Student: The target is signal peptidase I from Mycobacteriaceae, possibly just one domain of it: MSYDIEFWRTEPAEGLNDPNIYRPFKTSSTLSQKVVDFMEEPDVLALAEGYEISDATTGIQLRYTRDAVVIHISYGHKDDPDSVIQTAYAIAKIVEHETGLTGYDPQIEERTGATQRAVEAYRYGIEMTQQVATNS

The starting design is a 94-residue minibinder: MDEELREVVDLLVDLMKKNEGRIYDDFTFGTIFVGLTRIVKILDEEGMSKEEIIELVLELFSEVIRSEEEREALVALLERIIDAYRRKKRRRRQ

Folding the sequences together gives this model.
């Protein structure tokens, strides 16, 4: 169970037409590199089906697979919810910039960017998770 | 060789062989970058110097590096990864 940010295509992808993306080991900027640089404590995992970049400080994970780009945010994290959402939305902007995809927050049914509403939804998810743990 | 190190190297070598045409899309390059970042972390935690890490990685990937241009690009990428990793490590220890 996690707070999720989805990324939807609203325009044709432009990344495959960037000549610098198509050269081995040569890049001016890429999604994975920018996200790793942004995170305080990045932990990375390469898999055949994609990659994951996780930040232990915030509980935020970026997952890039052949089918989707998604941000997952843990409800069990130590940092305050406002800081976590601000960080996740900053990462979402990096994803939007590098991929041309549009970030969407299904918990509030809006595009990413409505920080106050997202913080409220995230706090609610934390509370619900704690209620389940308390009742067991 | 560390089991995790072997697994990451094998994954990346296999991925690079599958892309012998030498054009990486963003997904493939991102996976290679993430894997190299993991390798650097493992080797740095074993106490290797920047130069030792670069030399070992070049050796481990030697069968998929086919030109001096590719070698230089990998070295440049590794230097950036190592420097970024160590900068963040120093900040955490303050």
């Amino acid at each position: 169970m996690s707070y999720d940010i989805e990324f939807w295509r609203t325009e044709p992808a432009e990344g495959l037409n960037d000549p610098n993306i198509y050269r081995p080991f040569k890049t001016s900027s890429t999604l994975s590199q920018k996200v790793v640089d942004f995170m305080e404590e990045p932990d990375v995992l390469a898999l055949a089906e994609g990659y994951e970049i996780s930040d232990a400080t915030t509980g935020i994970q970026l997952r890039y697979t052949r089918d989707a780009v998604v941000i997952h945010i843990s409800y069990g994290h130590k940092d305050d919810p406002d800081s976590v959402i601000q960080t996740a939305y900053a990462i979402a902007k990096i994803v939007e910039h590098e991929t041309g995809l549009t970030g969407y927050d299904p918990q509030i049914e809006e595009r990413t960017g409505a920080t106050q509403r997202a913080v409220e939804a995230y706090r609610y998810g934390i509370e619900m998770t704690q209620q389940v743990a308390t009742n067991s | 060789m560390d089991e995790e190190l072997r697994e990451v190297v094998d994954l990346l070598v296999d991925l690079m062989k599958k892309n012998e045409g030498r054009i990486y899309d963003d997904f493939t390059f991102g996976t290679i970058f993430v894997g190299l970042t993991r390798i650097v972390k493992i080797l740095d935690e074993e106490g290797m110097s920047k130069e030792e890490i670069i030399e070992l990685v070049l050796e481990l990937f030697s069968e998929v590096i086919r030109s001096e241009e590719e070698r230089e690009a990998l070295v440049a990428l590794l230097e950036r990864i190592i420097d970024a990793y160590r900068r963040k490590k120093r900040r955490r220890r303050q």

How does it sit?

Tutor: Mostly on its helix 2. Binder F33 lies against a target helix, V34 against target strands, and R38 and K41 form salt bridges with target D43. L11 in helix 1 and K88, R91 and R92 in helix 4 add flanking contacts. All structures and outcomes here are computed, and none has been measured.

Student: Substitutions always refer to the binder. The first step is I32A+L77W, in helices 2 and 4, where neither residue steadily touches the target. A help, a hindrance, or neither?

Tutor: A predicted hindrance, with no reliable pose. Contacts don't explain it, though shrinking one hydrophobic side chain and enlarging another might disturb the binder's own packing. The starting design remains the current lead.

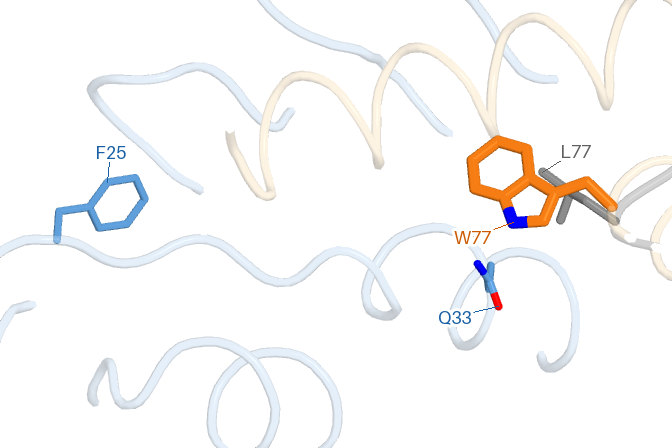
L77W near target F25 and Q33, with the old side chain gray, the new one orange and target residues blue. These views use one predicted model apiece and draw its polar contacts as dashes; some don't hold up in repeat predictions, and the text doesn't count them.

Student: Rate G30N+A84T for affinity. G30 in helix 2 grazes target S32 and Y51, and A84 in helix 4 grazes target D37.

Tutor: Strongly positive, the predictions say, so this becomes the current lead. N30 hydrogen-bonds to the backbone of target S28, L31 and S32, also bonds to the S32 side chain, and rests against S29 and Y51. T84 still only brushes target D37. An amide can both donate and accept hydrogen bonds, making N30 the likelier cause, though the substitutions aren't separated.

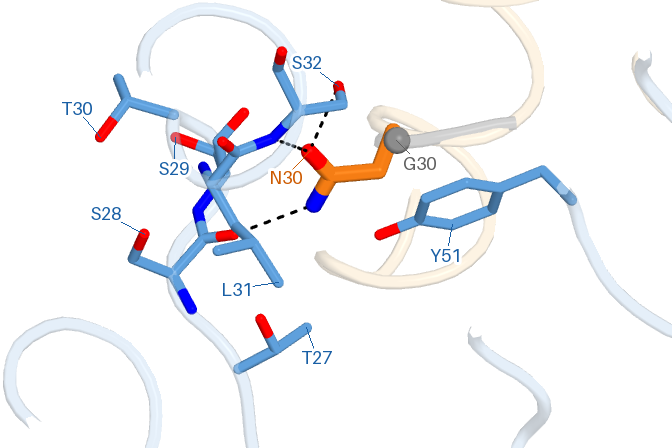
G30N with target S28, S29, L31, S32 and Y51.

Student: How does F33L change binding? That ring packs against target S32, Q33 and V36.

Tutor: It sharply erodes predicted binding, and no dependable pose emerges. Leucine is hydrophobic too, but presumably too small to replace a broad, flat ring against this target helix. F33 stays.

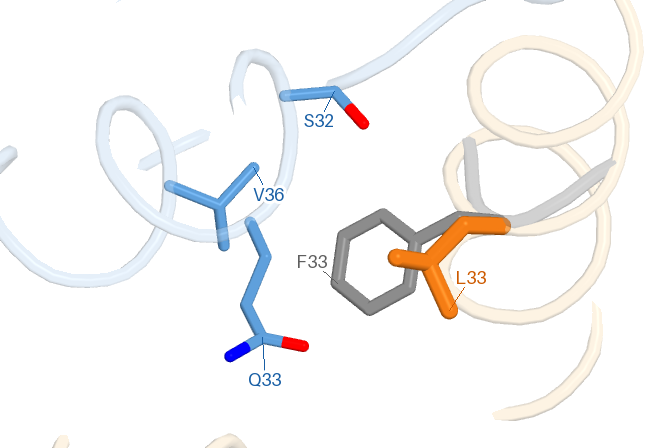
F33L overlaid on the earlier pose, with target S32, Q33 and V36.

Student: What's the verdict on D25N+R92P? In the current lead, loop residue D25 forms a salt bridge with target R66, while R92 hydrogen-bonds to the backbone of target E40 and touches E41.

Tutor: Unfavorable: much weaker predicted binding, without a trustworthy pose. Asparagine lacks the charge for a salt bridge, and proline both removes arginine's reach and tends to break helices. Either could be responsible, and neither is kept.

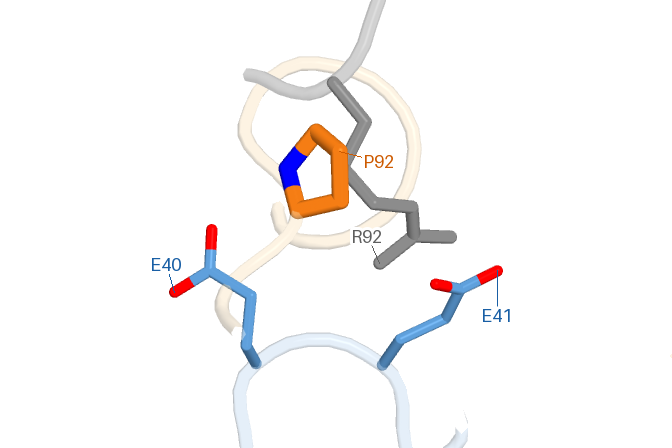
R92P overlaid on the earlier pose, with target E40 and E41.

Student: F29 leans on target S29, and N30 makes those hydrogen bonds. Does F29K+N30G help, hinder, or neither?

Tutor: It hinders, by prediction, and is dropped. K29 still meets target S29, and binder R92 gains a salt bridge with target E41, but G30 only skims the surface. Losing the asparagine's hydrogen bonds probably outweighs that gain, although K29 may share the blame.

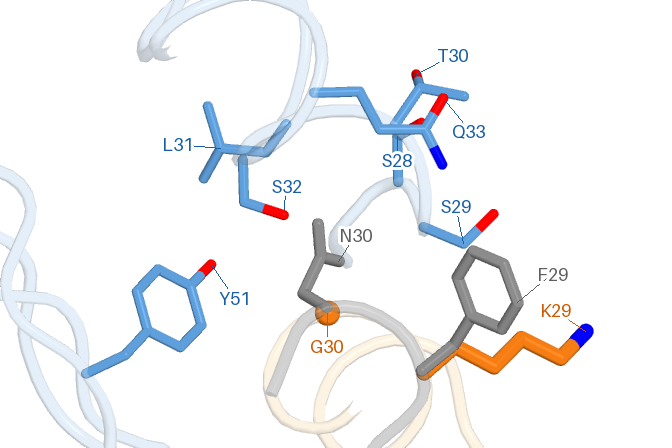
N30G and F29K with target S28, S29, L31, S32 and Y51.

Student: K88 hydrogen-bonds to the backbone of target V36, D37 and M39, and packs against D37 and P42. How would you rate K88E?

Tutor: Very negative for predicted affinity, and the binder can't be placed with confidence. Lysine's positive tip suits the backbone carbonyls exposed where the target helix ends. Glutamate cannot donate to them and is probably repelled by target D37 as well. K88 stays.

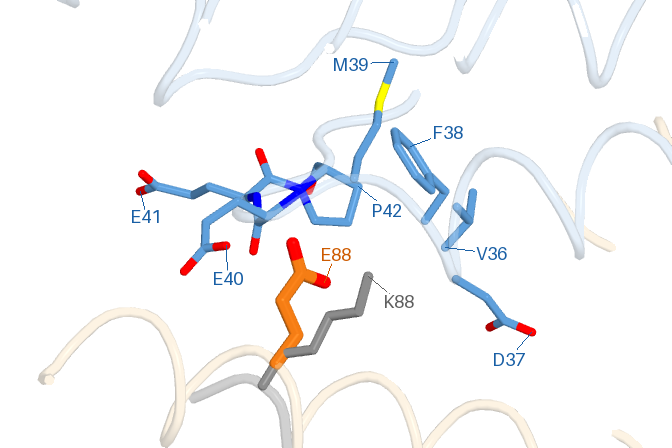
K88E overlaid on the earlier pose, with target V36, D37, M39 and P42.

Student: What does D26Y+N30T do? D26 now lies along target T27, S28 and S29, next to N30's hydrogen bonds.

Tutor: Predicted binding falls steeply, with no settled pose, so the current lead stands. Threonine may be too short to reproduce asparagine's bonds, and tyrosine may crowd the target loop.

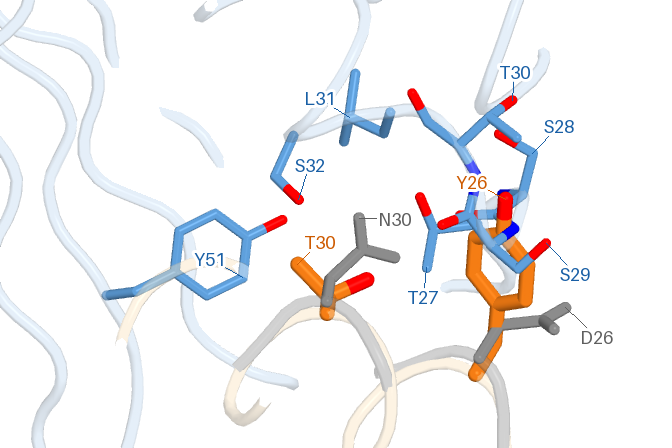
N30T and D26Y overlaid on the earlier pose, with target T27 through S32.

Student: And the verdict on D26S+N30H, replacing the same two residues along that loop?

Tutor: Unfavorable: far weaker in the model, again lacking a reliable pose, and not kept. Histidine can hydrogen-bond, but its ring spaces donor and acceptor differently from an amide. Polarity alone may not suffice here, though losing D26 could also explain both this step and the previous one.

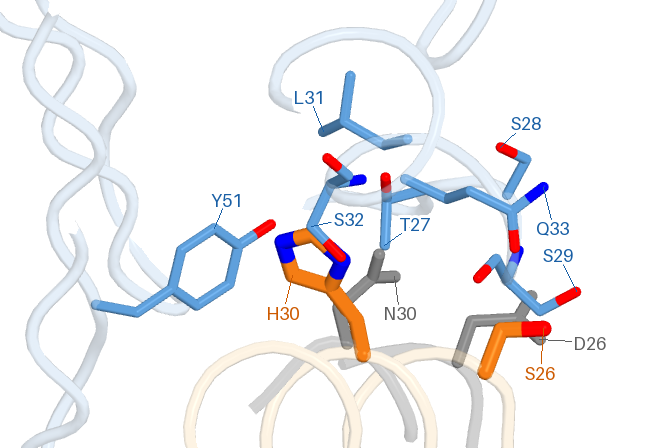
N30H and D26S overlaid on the earlier pose, with target T27, S28, S29, L31 and S32.

Student: F27, in helix 2, rests on target G50, Y64, T65 and R66. Is F27L a help, a hindrance, or neither?

Tutor: A predicted help, giving a new current lead. L27 keeps target Y64 and R66, trading G50 and T65 for Y51, and binder T31 now meets target A46. Perhaps the smaller hydrophobic side chain lets the helix settle more closely by the two tyrosines.

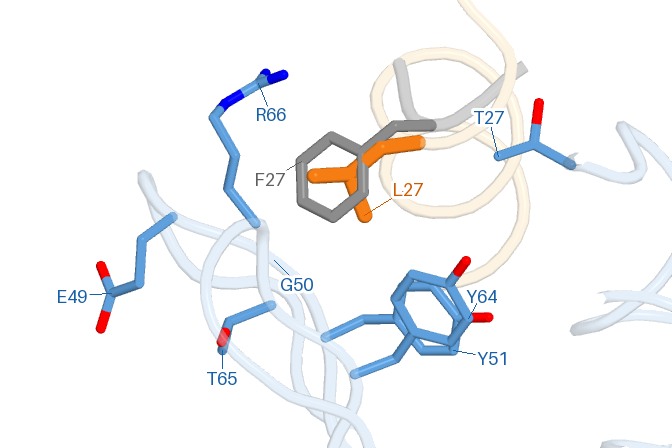
F27L with target G50, Y51, Y64, T65 and R66.

Student: Then rate L27Q, replacing the leucine that touches target Y51, Y64 and R66.

Tutor: Strongly negative in the predictions, with no convincing pose. Glutamine is roughly leucine's size but polar, so this aromatic patch seems to need a hydrophobic partner. L27 is retained.

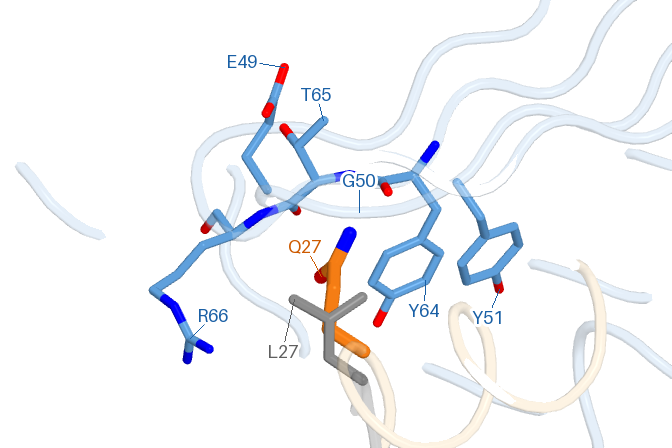
L27Q overlaid on the earlier pose, with target Y51, Y64 and R66.

Student: Back to F33, against target S32, Q33 and V36. How does F33W change binding?

Tutor: It greatly erodes predicted binding, and the pose shifts. W33 keeps only target V36. Binder N30 loses backbone hydrogen bonds with target L31 and S32, and binder V34 loses target I53. The larger ring probably pushes the helix out of place. With leucine also disfavored, phenylalanine looks closely matched to the space, and it stays.

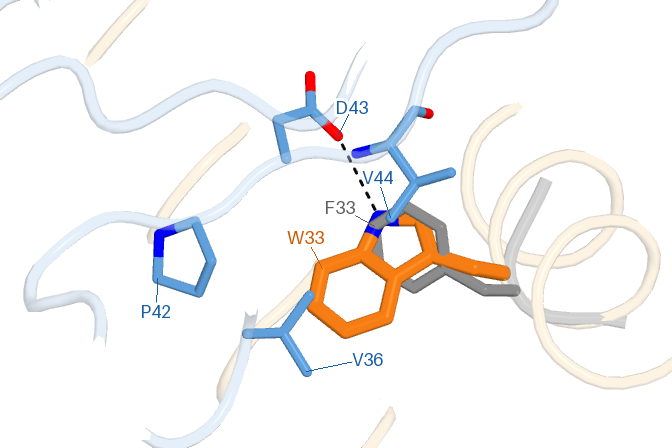
F33W with target V36, P42, D43 and V44, the old binder overlaid on the new pose.

Student: What's the verdict on L12N+R38H? L12 in helix 1 has no steady target contact, while R38 pairs with target D43 and touches V44.

Tutor: Unfavorable: much weaker predicted binding, so both are discarded. H38 keeps target V44 but loses the salt bridge, and N12 makes no steady contact. The lost bridge might matter, but so might a polar residue at 12 loosening the binder's fold.

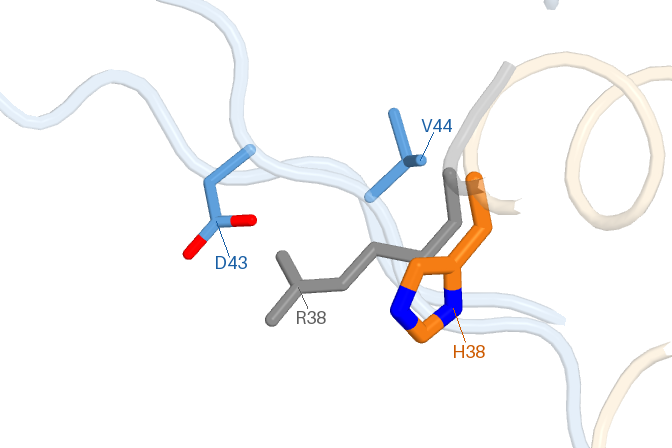
R38H with target D43 and V44.

Student: D25 pairs with target R66, and N30 bonds to target S28, L31 and S32. Would D25E+N30L help, hinder, or neither?

Tutor: It's a large predicted hindrance, and the current lead holds. The binder takes a different pose, with E25 just brushing target S29 and L30 against target S32, V44, Y51, I53 and Y64. Leucine finds hydrophobic company, but the salt bridge and asparagine's hydrogen bonds are gone. Those directional contacts probably help fix the helix's position.

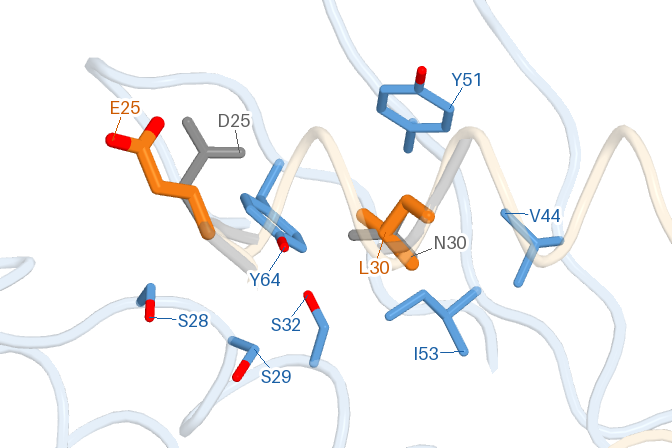
N30L and D25E with target S29, S32, V44, Y51, I53 and Y64, the old binder overlaid on the new pose.

Student: Rate T37Y+R38Q. Both helix 2 residues touch target V44, and R38 has its salt bridge to target D43.

Tutor: Positive for predicted affinity, and this is now the current lead. Y37 spans target V36 and V44, while Q38 lies against target L45 and hydrogen-bonds to the backbone of A46. Binder K88 gains contact with target V36, and binder T31 loses target A46. Covering the valines and bonding to the strand may both contribute. R38's salt bridge is dispensable in this combination, so its loss may not be the whole story of L12N+R38H.

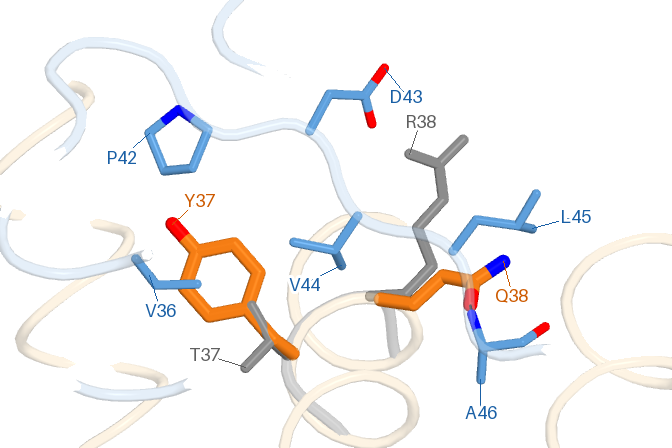
R38Q and T37Y with target V36, D43, V44, L45 and A46.

Student: What does L27F+E55D do? L27 contacts target Y51, Y64 and R66, and E55 in helix 3 has no steady target contact.

Tutor: It leaves predicted binding about as is, so the current lead is unchanged. F27 returns to target G50, Y64, T65 and R66, binder T28 gains a hydrogen bond to target R66, and D55 stays away from the interface. Leucine's earlier advantage may depend on its surroundings, or E55D may mask it.

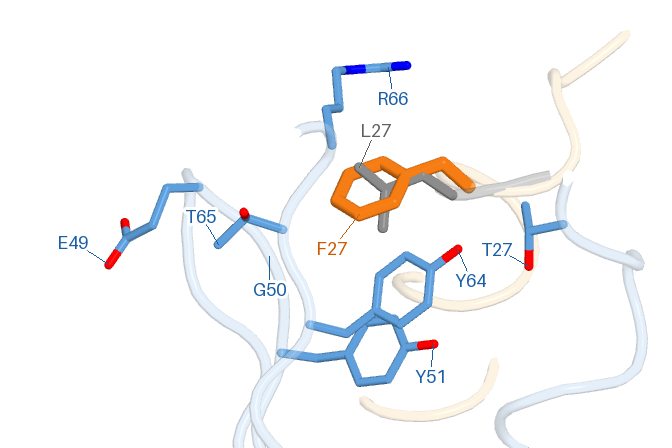
L27F with target G50, Y51, Y64, T65 and R66.

Student: And the verdict on L27F+T31I? L27 has those same contacts, and T31, a helical turn along, grazes target A46, L47, G50 and Y51.

Tutor: Favorable: stronger predicted binding, and both enter the current lead. F27 covers target E49, G50, Y64, T65 and R66, while I31 packs against target G50. Glycine has no side chain, so a larger hydrophobic group can lie close to its backbone. Since L27F with E55D changed little, I31 probably matters, alone or together with F27.

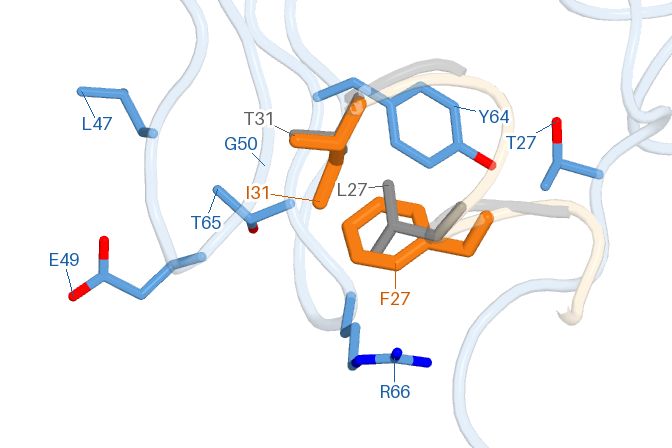
L27F and T31I with target E49, G50, Y64, T65 and R66.

Student: L11 packs against target A46, L47 and A48, and T84 only brushes target D37. Is L11S+T84K a help, a hindrance, or neither?

Tutor: Neither, really, by prediction, so it isn't adopted. S11 retains only a light touch on target A48, while K84 meets target Q33 and forms a salt bridge with D37. A loss and a gain may cancel, or both may be minor.

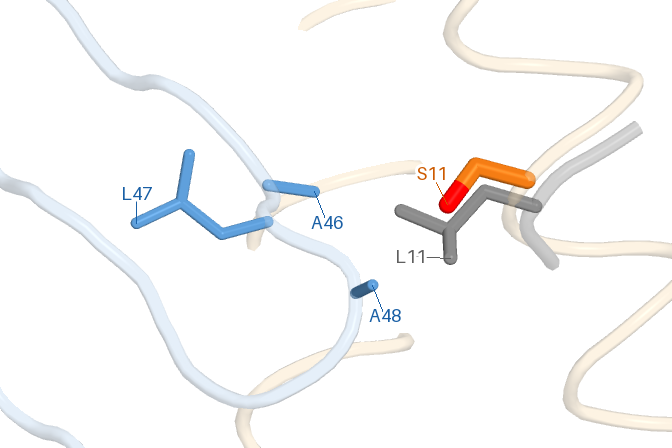
L11S with target A46, L47 and A48.

Student: Which design comes out best overall?

Tutor: The one carrying G30N+T31I+T37Y+R38Q+A84T, with position 27 back at phenylalanine. It has a confidently modelled interface and far better predicted binding than the start: MDEELREVVDLLVDLMKKNEGRIYDDFTFNIIFVGLYQIVKILDEEGMSKEEIIELVLELFSEVIRSEEEREALVALLERIIDTYRRKKRRRRQ

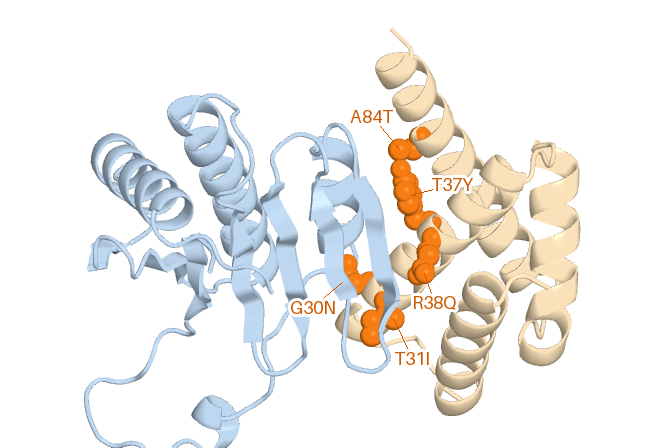
The final complex, with the target pale blue, the binder pale orange and side chains differing from the start as orange spheres.

Student: So what does this target want from a binder?

Tutor: The predictions favor a closely fitting helix 2 with precise polar anchors. Single substitutions give the clearest evidence: binder position 33 prefers phenylalanine against the target helix, position 27 wants leucine or phenylalanine near target Y64, and position 88 suits lysine at the target helix's end.

Paired substitutions support asparagine at 30 for the target backbone around S28 to S32, isoleucine at 31 over target G50, and Y37 with Q38 across target V36 and the V44 to A46 strand. Binder V34 on the target strands and K41 opposite target D43 also belong to the interface, but were never varied.

The predictions argue against resizing F33, making 27 polar or reversing the charge at 88. Less certainly, they discourage replacing N30, D25 or D26, putting proline at 92, or disturbing hydrophobic residues that may hold the binder's own fold together.